Nanobody swaps against a bacterial 4Fe-4S binding protein

The target, a bacterial 4Fe-4S binding protein: MARIEIDKEFCKSCGLCVKECPKHIIQIGRTVNSKGYNVAEQTDESQCIGCKLCAIVCPDMAITVYK

The starting nanobody binder, numbered sequentially rather than by an antibody scheme: QVQLVESGGGLVQAGGSLRLSCAASGNILPYHVWGWYRQTPGSQRELVATIAYRNGRRAGNTNYVDSVKGRFTISGDNAKNTVYLQMSSLKPEDTAVYYCNLREYDEETDEIYDYWGQGTQVTVSS

A model of the two together, with the target as the first chain:
């Protein structure tokens, strides 16, 4: 089963991962990092297909995909 | 392995246009994302635009930072291993060094590779 982790300190709330996810299971969450950004989060990891598109589009290299 | 070379920068008056090109040497993996970034002295590098491909087809969306929407267009030519940034209605605020980025996902090894060009200066005078 695939899932993602977002590194809180690298995320800058750009929203590219939200737009690119083909399953629409990523959102900008309510957790705020030390720099004041709302950190992206995966809403339903059971639907994750492990495609890695969110990780490769992230400009801050904040996302790791686990398969 | 992959080397990126930008071209097309220069000096232009406000309201003008430039087309940036970035060519990759070597083979590009079929699942990849091109990006254009820009940086002014003393600031962090800012994403400008992205375009993604998988197996010769567009993957996902083209993305732009809000400040360039409607003025800049990113496009790719996979046959030439090249990405472009068409910049129109240029403003002095667009002055920066522009960097080409290529990010690749290797489906066999499950690794992501990240490549950067040397940068090309764009200067917009009033």
């Amino acid at each position: 089963m695939a899932r993602i982790e977002i590194d809180k300190e690298f995320c800058k709330s750009c929203g590219l991962c939200v737009k690119e996810c083909p399953k629409h299971i990523i959102q900008i969450g309510r957790t705020v990092n030390s720099k004041g950004y709302n950190v992206a989060e995966q809403t339903d990891e059971s639907q994750c297909i492990g495609c890695k598109l969110c990780a490769i589009v992230c400009p801050d290299m904040a996302i790791t995909v686990y398969k | 392995q992959v080397q990126l070379v930008e071209s097309g920068g220069g000096l232009v008056q406000a309201g003008g246009s430039l087309r940036l090109s970035c060519a990759a040497s070597g083979n590009i993996l079929p699942y990849h994302v091109w990006g254009w970034y820009r940086q002014t002295p003393g600031s962090q590098r800012e994403l400008v635009a992205t375009i993604a491909y998988r197996n010769g087809r567009r993957a996902g969306n083209t993305n732009y930072v809000d400040s360039v929407k409607g003025r800049f267009t990113i496009s790719g030519d996979n046959a030439k291993n090249t990405v472009y940034l068409q910049m129109s209605s240029l403003k002095p605020e667009d002055t920066a060094v522009y960097y080409c980025n290529l990010r690749e996902y290797d489906e066999e090894t499950d690794e992501i590779y990240d490549y950067w060009g040397q940068g090309t200066q764009v200067t917009v005078s009033s």

All structures here are computer models, and every effect on binding is predicted from them, not measured.

Problem: Does swapping the starting binder's Tyr105 to Ser and Asp110 to Gln reduce its predicted affinity?

Solution: Yes, it reduces it, so the start remains the incumbent, the best design so far. In the CDR3 loop, Tyr105 lies against target Lys52 and Ile56 and hydrogen-bonds to Lys67, while Asp110 forms salt bridges with both lysines. The mutant has no reliable pose. Losing the negative charge may matter, but the swaps cannot be separated.

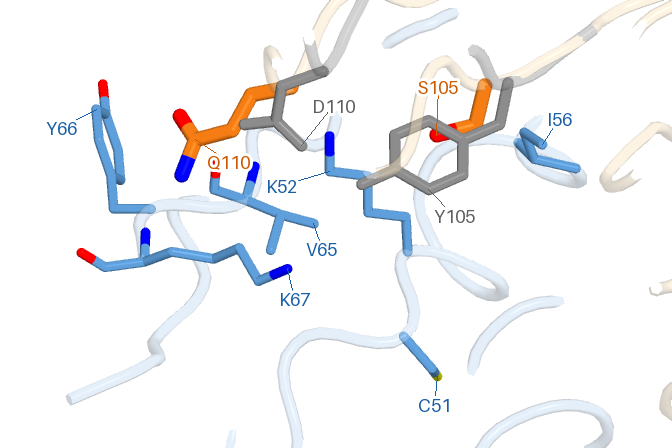
Tyr105 to Ser and Asp110 to Gln near target Lys52, Ile56 and Lys67, with old side chains gray, new ones orange and target residues blue. Here and below, any dashes link polar atoms that lie close in one sampled model; only those that persist from model to model count as bonds in the text.

Problem: What would you expect the binder swap Ile112 to Thr to do to binding, if anything?

Solution: Probably nothing, and the incumbent stays. Ile112, in CDR3, rests on target Ala55. The mutant's placement is uncertain, but the similar outcome suggests that a smaller, still branched side chain suffices.

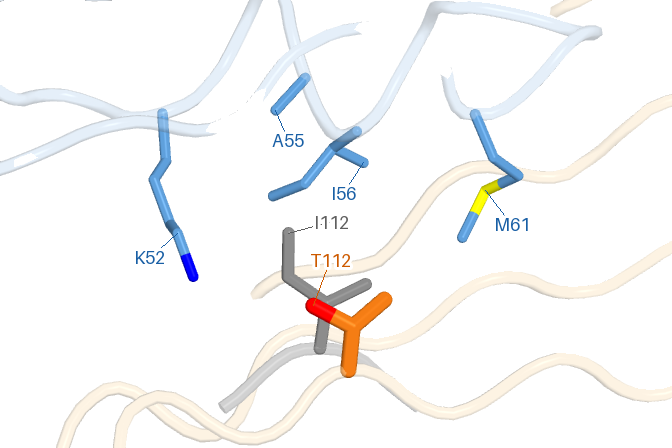
Ile112 to Thr near target Ala55 and Ile56.

Problem: Does changing both Arg103 and Asp110 to Trp make the binder bind better?

Solution: No, it is predicted to bind worse and is dropped. Arg103, in CDR3, hydrogen-bonds to the backbone of target Ile56 and Cys58 and lies along Ile56 and Met61. The new pose is unresolved, but rigid rings are unlikely to reproduce that reach or Asp110's salt bridges.

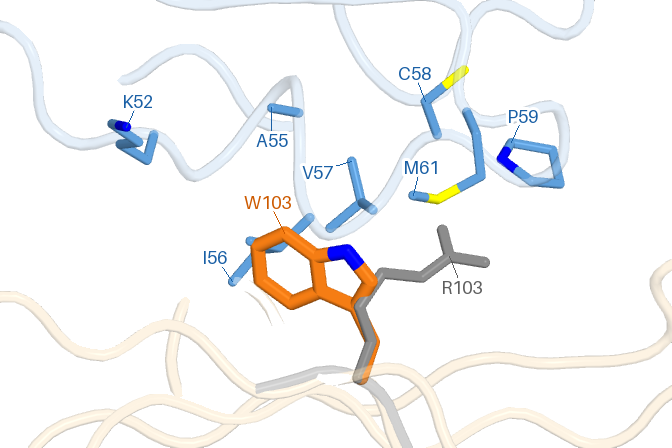
Arg103 to Trp, overlaid on the incumbent's pose, near target Ile56, Cys58 and Met61.

Problem: Do the binder swaps Tyr31 to Arg, Val33 to Phe and Tyr105 to His reduce affinity?

Solution: Yes, predicted affinity falls, and the incumbent holds. In CDR1, Tyr31 hydrogen-bonds to the target's Cys51 backbone and covers Leu53 and Ile56, while Val33 meets Ile56 and Val57. Phe might crowd this helix, or His might suit position 105 poorly; with no dependable pose, the cause stays open.

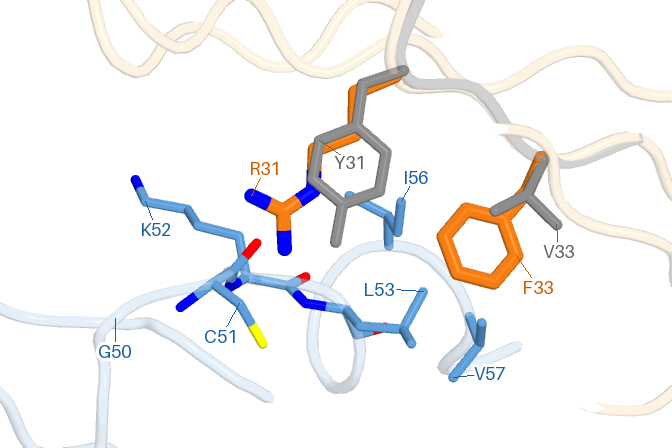
Tyr31 to Arg and Val33 to Phe, overlaid on the incumbent's pose, near target Cys51, Leu53, Ile56 and Val57.

Problem: What would you expect from changing only the binder's Tyr105 to Val?

Solution: Probably stronger binding, and this mutant becomes the incumbent. Val gives up the hydrogen bond to target Lys67 but still touches Lys52 and Ile56, and binder Asp110 now also nestles against Lys52. A compact hydrophobic group seems enough here, perhaps leaving the aspartate more room.

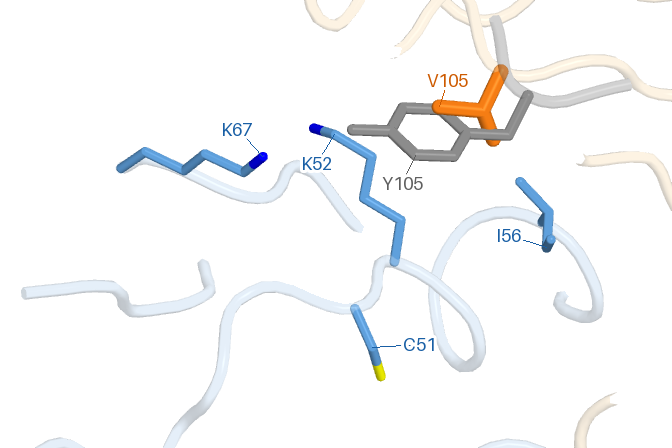
Tyr105 to Val near target Lys52, Ile56 and Lys67.

Problem: Do Tyr31 to Phe and Ile112 to Gly make the binder bind better?

Solution: No, modelled binding is worse, so neither is kept. Phe lacks the hydroxyl available for bonding to the target's Cys51 backbone, and Gly removes a side chain that now leans on target Ile56. Either loss could contribute, and the mutant cannot be placed reliably.

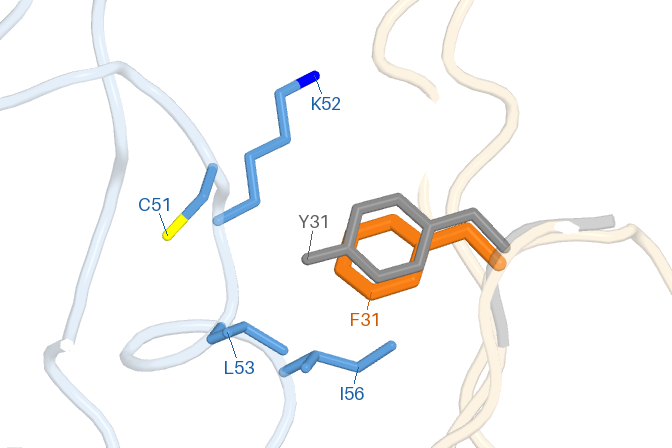
Tyr31 to Phe near target Cys51, Leu53 and Ile56.

Problem: Does Asp110 to Ser reduce the binder's affinity?

Solution: Yes, the prediction drops, and Asp stays. It pairs with target Lys52 and Lys67, which short, neutral Ser cannot do by charge. Although the mutant's pose is uncertain, this lone swap suggests that the salt bridges matter.

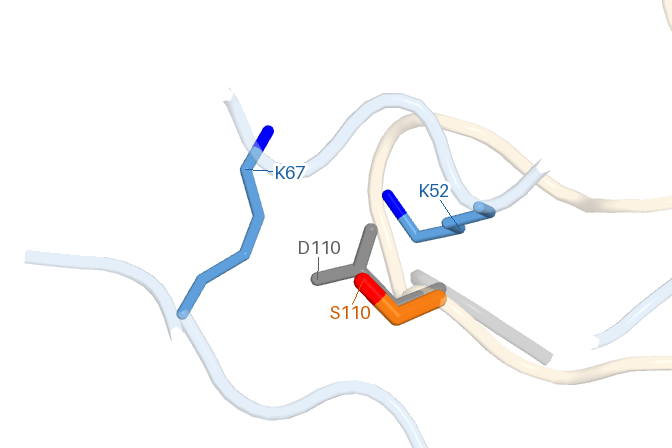
Asp110 to Ser near target Lys52 and Lys67.

Problem: What would you expect Tyr31 to Arg, Ala52 to Val and Glu108 to Tyr to do to the binder's grip?

Solution: Probably strengthen it, and all three enter the incumbent. Arg31 keeps the hydrogen bond to target Cys51 and contact with Cys51 and Leu53, but leaves Ile56. In CDR2, Ala52 only grazed target Leu53, whereas Val rests on Glu20. Position 108 makes no lasting contact either way.

Nearby, binder Arg54 gains a salt bridge and backbone hydrogen bond with target Glu20, plus contact with Leu53. Binder Asn61 loses hydrogen bonds to target Lys19 and Glu20, and binder Arg103 loses its bond to target Ile56. This rearrangement may explain the gain, but no single swap can claim it.

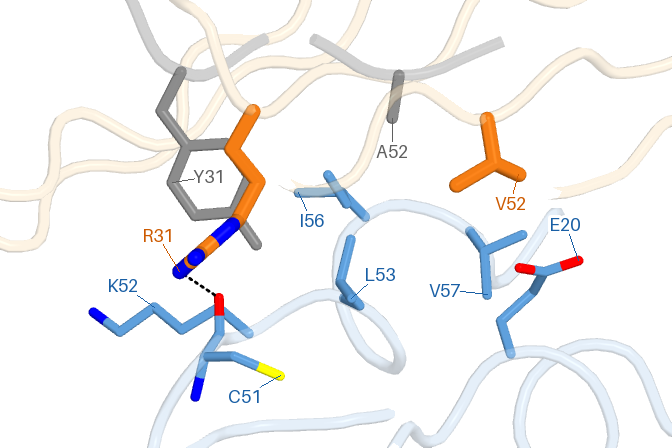
Tyr31 to Arg and Ala52 to Val near target Glu20, Cys51 and Leu53.

Problem: Do Arg54 to Tyr, Asp110 to Gln and Asp114 to Tyr help the binder bind?

Solution: No, predicted binding is far worse, and the incumbent stands. Neutral replacements cannot keep Arg54's salt bridge to target Glu20 or Asp110's to Lys67; Asp114 only brushes target Met61. No clear pose emerges, but losing both charge pairs is a plausible cause.

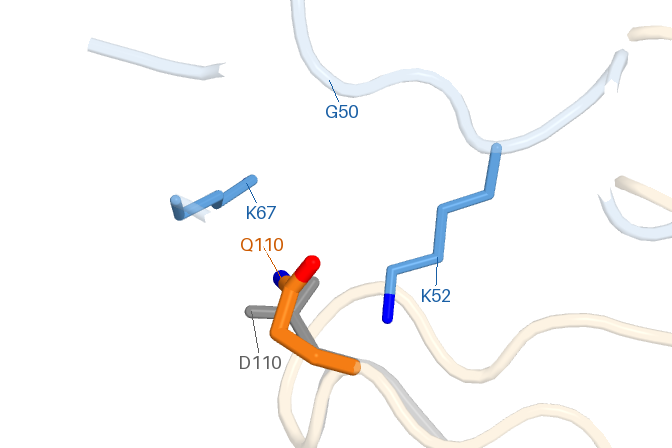
Asp110 to Gln near target Lys52 and Lys67.

Problem: Do Arg54 to Val, Arg103 to Trp and Asp110 to Gln reduce the binder's affinity?

Solution: Yes, sharply in the model, so they are discarded. The same charge pairs go, along with the arginine that bonds to the target's Cys58 backbone. The pose is unsettled, and blame cannot be divided.

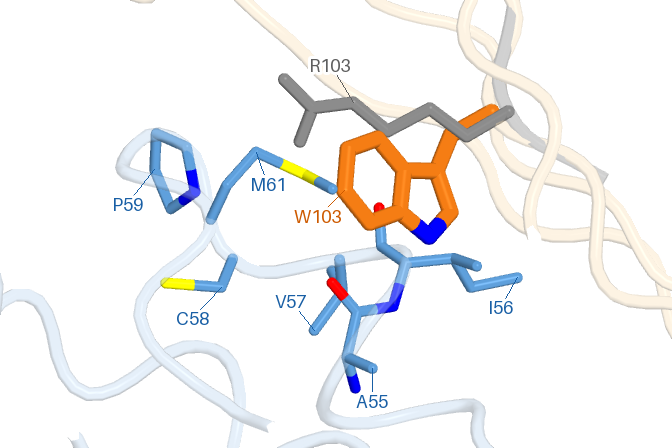
Arg103 to Trp, overlaid on the incumbent's pose, near target Ile56, Cys58 and Met61.

Problem: What would you expect from the binder swaps Arg58 to Ile, Arg103 to Gly and Val105 to Phe?

Solution: Probably much weaker binding, leaving the incumbent in place. Arg58, in CDR2, has no lasting target contact. Gly removes Arg103's reach to target Ile56, Cys58 and Met61, while Phe adds bulk beside Lys52. These are likelier causes, though no trustworthy pose confirms them.

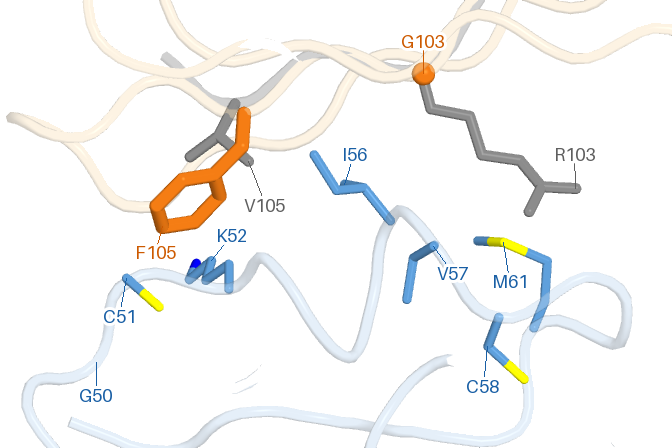
Arg103 to Gly and Val105 to Phe, overlaid on the incumbent's pose, near target Lys52, Ile56 and Met61.

Problem: Do Arg103 to Gly and Ile112 to Asp make the binder bind better?

Solution: No, it is predicted to bind far worse and is set aside. Both original side chains touch the target's hydrophobic Ile56. Removing one and charging the other probably suits that surface badly, although the new arrangement is unknown.

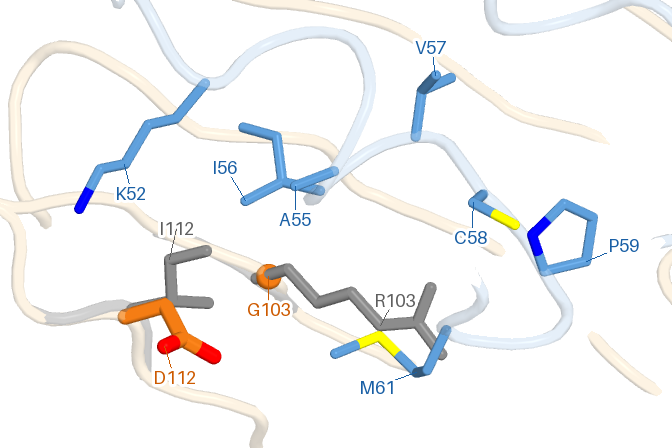
Arg103 to Gly and Ile112 to Asp, overlaid on the incumbent's pose, near target Lys52, Ile56 and Met61.

Problem: Do Leu29 to Tyr and His32 to Lys, both in CDR1, reduce the binder's affinity?

Solution: No, they raise predicted affinity and are carried forward. Before and after, position 29 makes no steady contact and position 32 only skims target Ile56. Binder Asp110 even loses its packing against target Lys52. The contacts do not explain this gain.

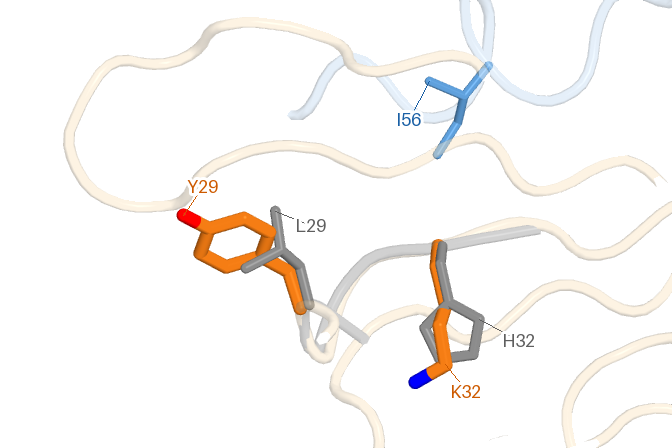
Leu29 to Tyr and His32 to Lys, with target Ile56.

Problem: What would you expect Glu104 to Ala, Asp110 to Ser and Ile112 to Thr to do to the binder's hold?

Solution: Probably weaken it greatly, so the incumbent remains. Glu104 has no stable target contact, Ile112 touches target Lys52 and Ile56, and Asp110 pairs with Lys67. The mutant finds no convincing pose. Ser110 is the leading suspect, since it hurts on its own and Thr112 does not.

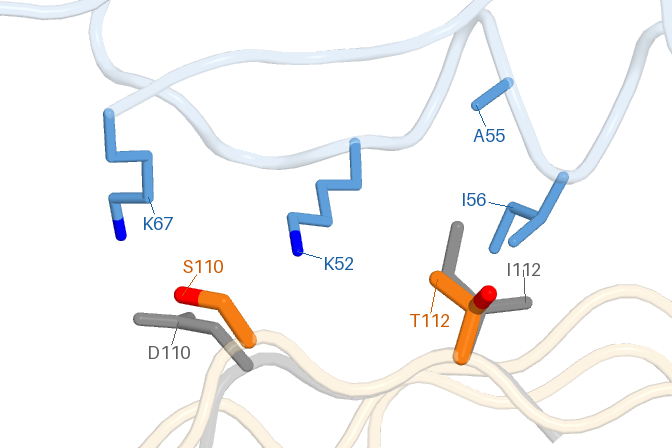
Asp110 to Ser and Ile112 to Thr, overlaid on the incumbent's pose, near target Lys52, Ile56 and Lys67.

Problem: Do Arg31 to Phe, Arg54 to Phe and Arg103 to Tyr make the binder bind better?

Solution: No, computed binding is far worse, and the arginines stay. They hydrogen-bond to the target backbone at Cys51, Glu20 and Cys58, respectively. Phe side chains cannot donate such bonds, and Tyr has a different geometry, which may explain the result; the pose is undetermined.

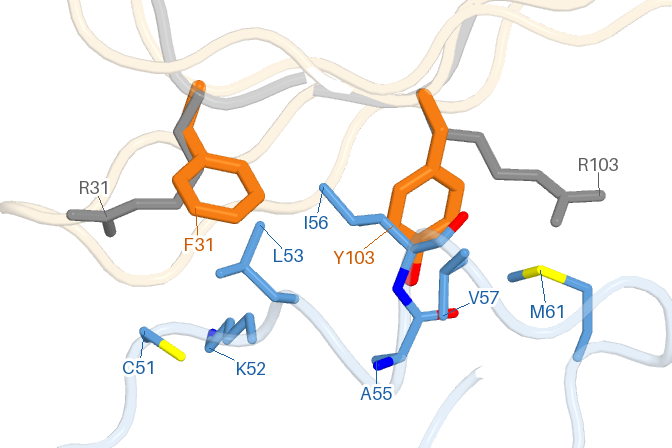
Arg31 to Phe and Arg103 to Tyr, overlaid on the incumbent's pose, near target Cys51, Leu53 and Met61.

Problem: Do Lys32 to Arg, Gly56 to Asn and Ile112 to Thr reduce the binder's affinity?

Solution: No, the prediction rises, giving a new incumbent. Position 32 still just brushes target Ile56, position 56 in CDR2 has no steady contact, and Thr112 only grazes target Lys52 and Ile56, where Ile sat snugly. These contacts offer no explanation.

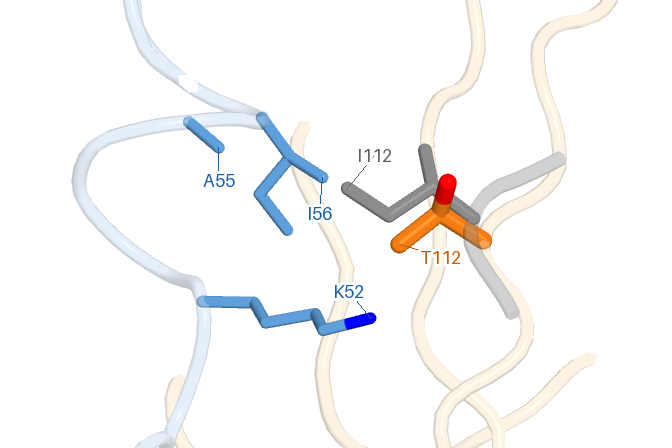
Ile112 to Thr near target Lys52 and Ile56.

Problem: What would you expect from the binder swaps Val52 to Trp and Thr112 to Asp?

Solution: Probably much weaker binding, so both are rejected. Trp may be too large for Val's place against target Glu20, and Asp brings charge near target Ile56. Without a credible pose, both remain conjectures.

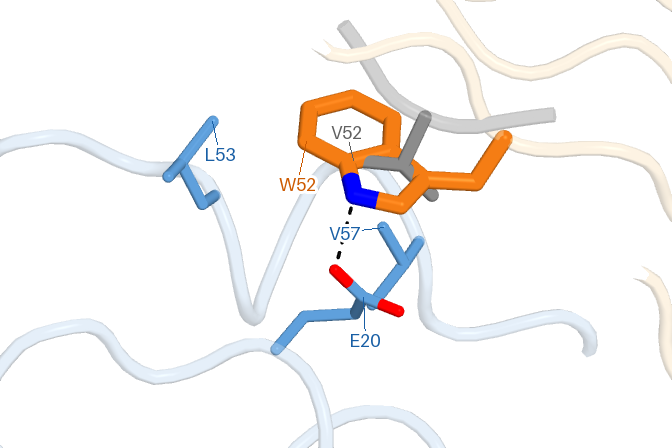
Val52 to Trp near target Glu20, Leu53 and Val57.

Problem: Does Arg54 to Lys make the binder bind better?

Solution: No, predicted binding stays about the same, and Arg is retained. In this incumbent, Arg54 hydrogen-bonds to the target's Glu20 backbone and touches Pro22 and Leu53. Lys keeps only the Leu53 contact, suggesting that a long, positive side chain is enough.

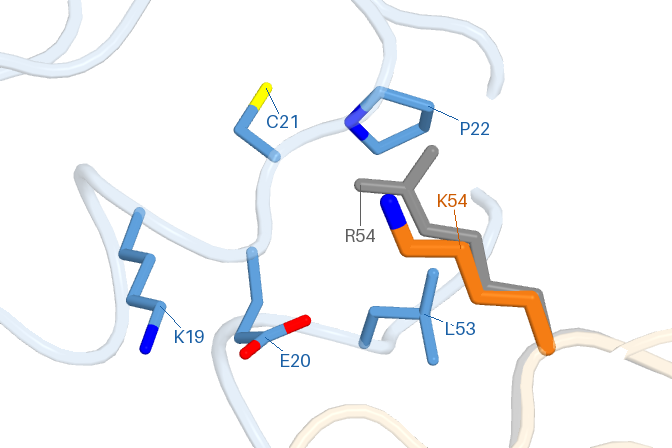
Arg54 to Lys near target Glu20, Pro22 and Leu53.

The best design, predicted to bind far better than the start and with a confidently modelled interface, is: QVQLVESGGGLVQAGGSLRLSCAASGNIYPRRVWGWYRQTPGSQRELVATIVYRNNRRAGNTNYVDSVKGRFTISGDNAKNTVYLQMSSLKPEDTAVYYCNLREVDEYTDETYDYWGQGTQVTVSS

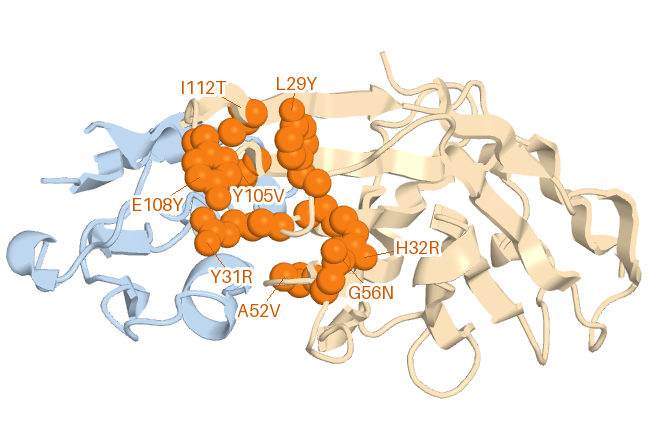
The final complex, with the target pale blue, the binder pale orange and side chains changed from the start shown as orange spheres.

The predictions favor compact hydrophobic side chains around the target's Ile56, supplied by binder Val33 and Val105, and a negative charge at binder position 110, facing target Lys67. They also favor long hydrogen-bond donors that reach the target backbone: Arg31 to Cys51, Arg54 to Glu20 and Arg103 to Cys58, with Lys tolerated at 54. Binder Val52 rests on target Glu20. In the framework, binder Tyr37 and Leu47 cover target Pro59, while Asn61, Thr62 and Asn63 engage the helix bearing Leu16, Lys19 and Glu20, though these positions are untested.

The clearest thing to avoid is losing Asp110. Mutants that replace Arg103, put Phe at binder position 31 or 33, Trp at 52, a neutral residue at 54, or Gly or Asp at 112 also fare worse in the predictions, but each carries other swaps, so those warnings are less certain.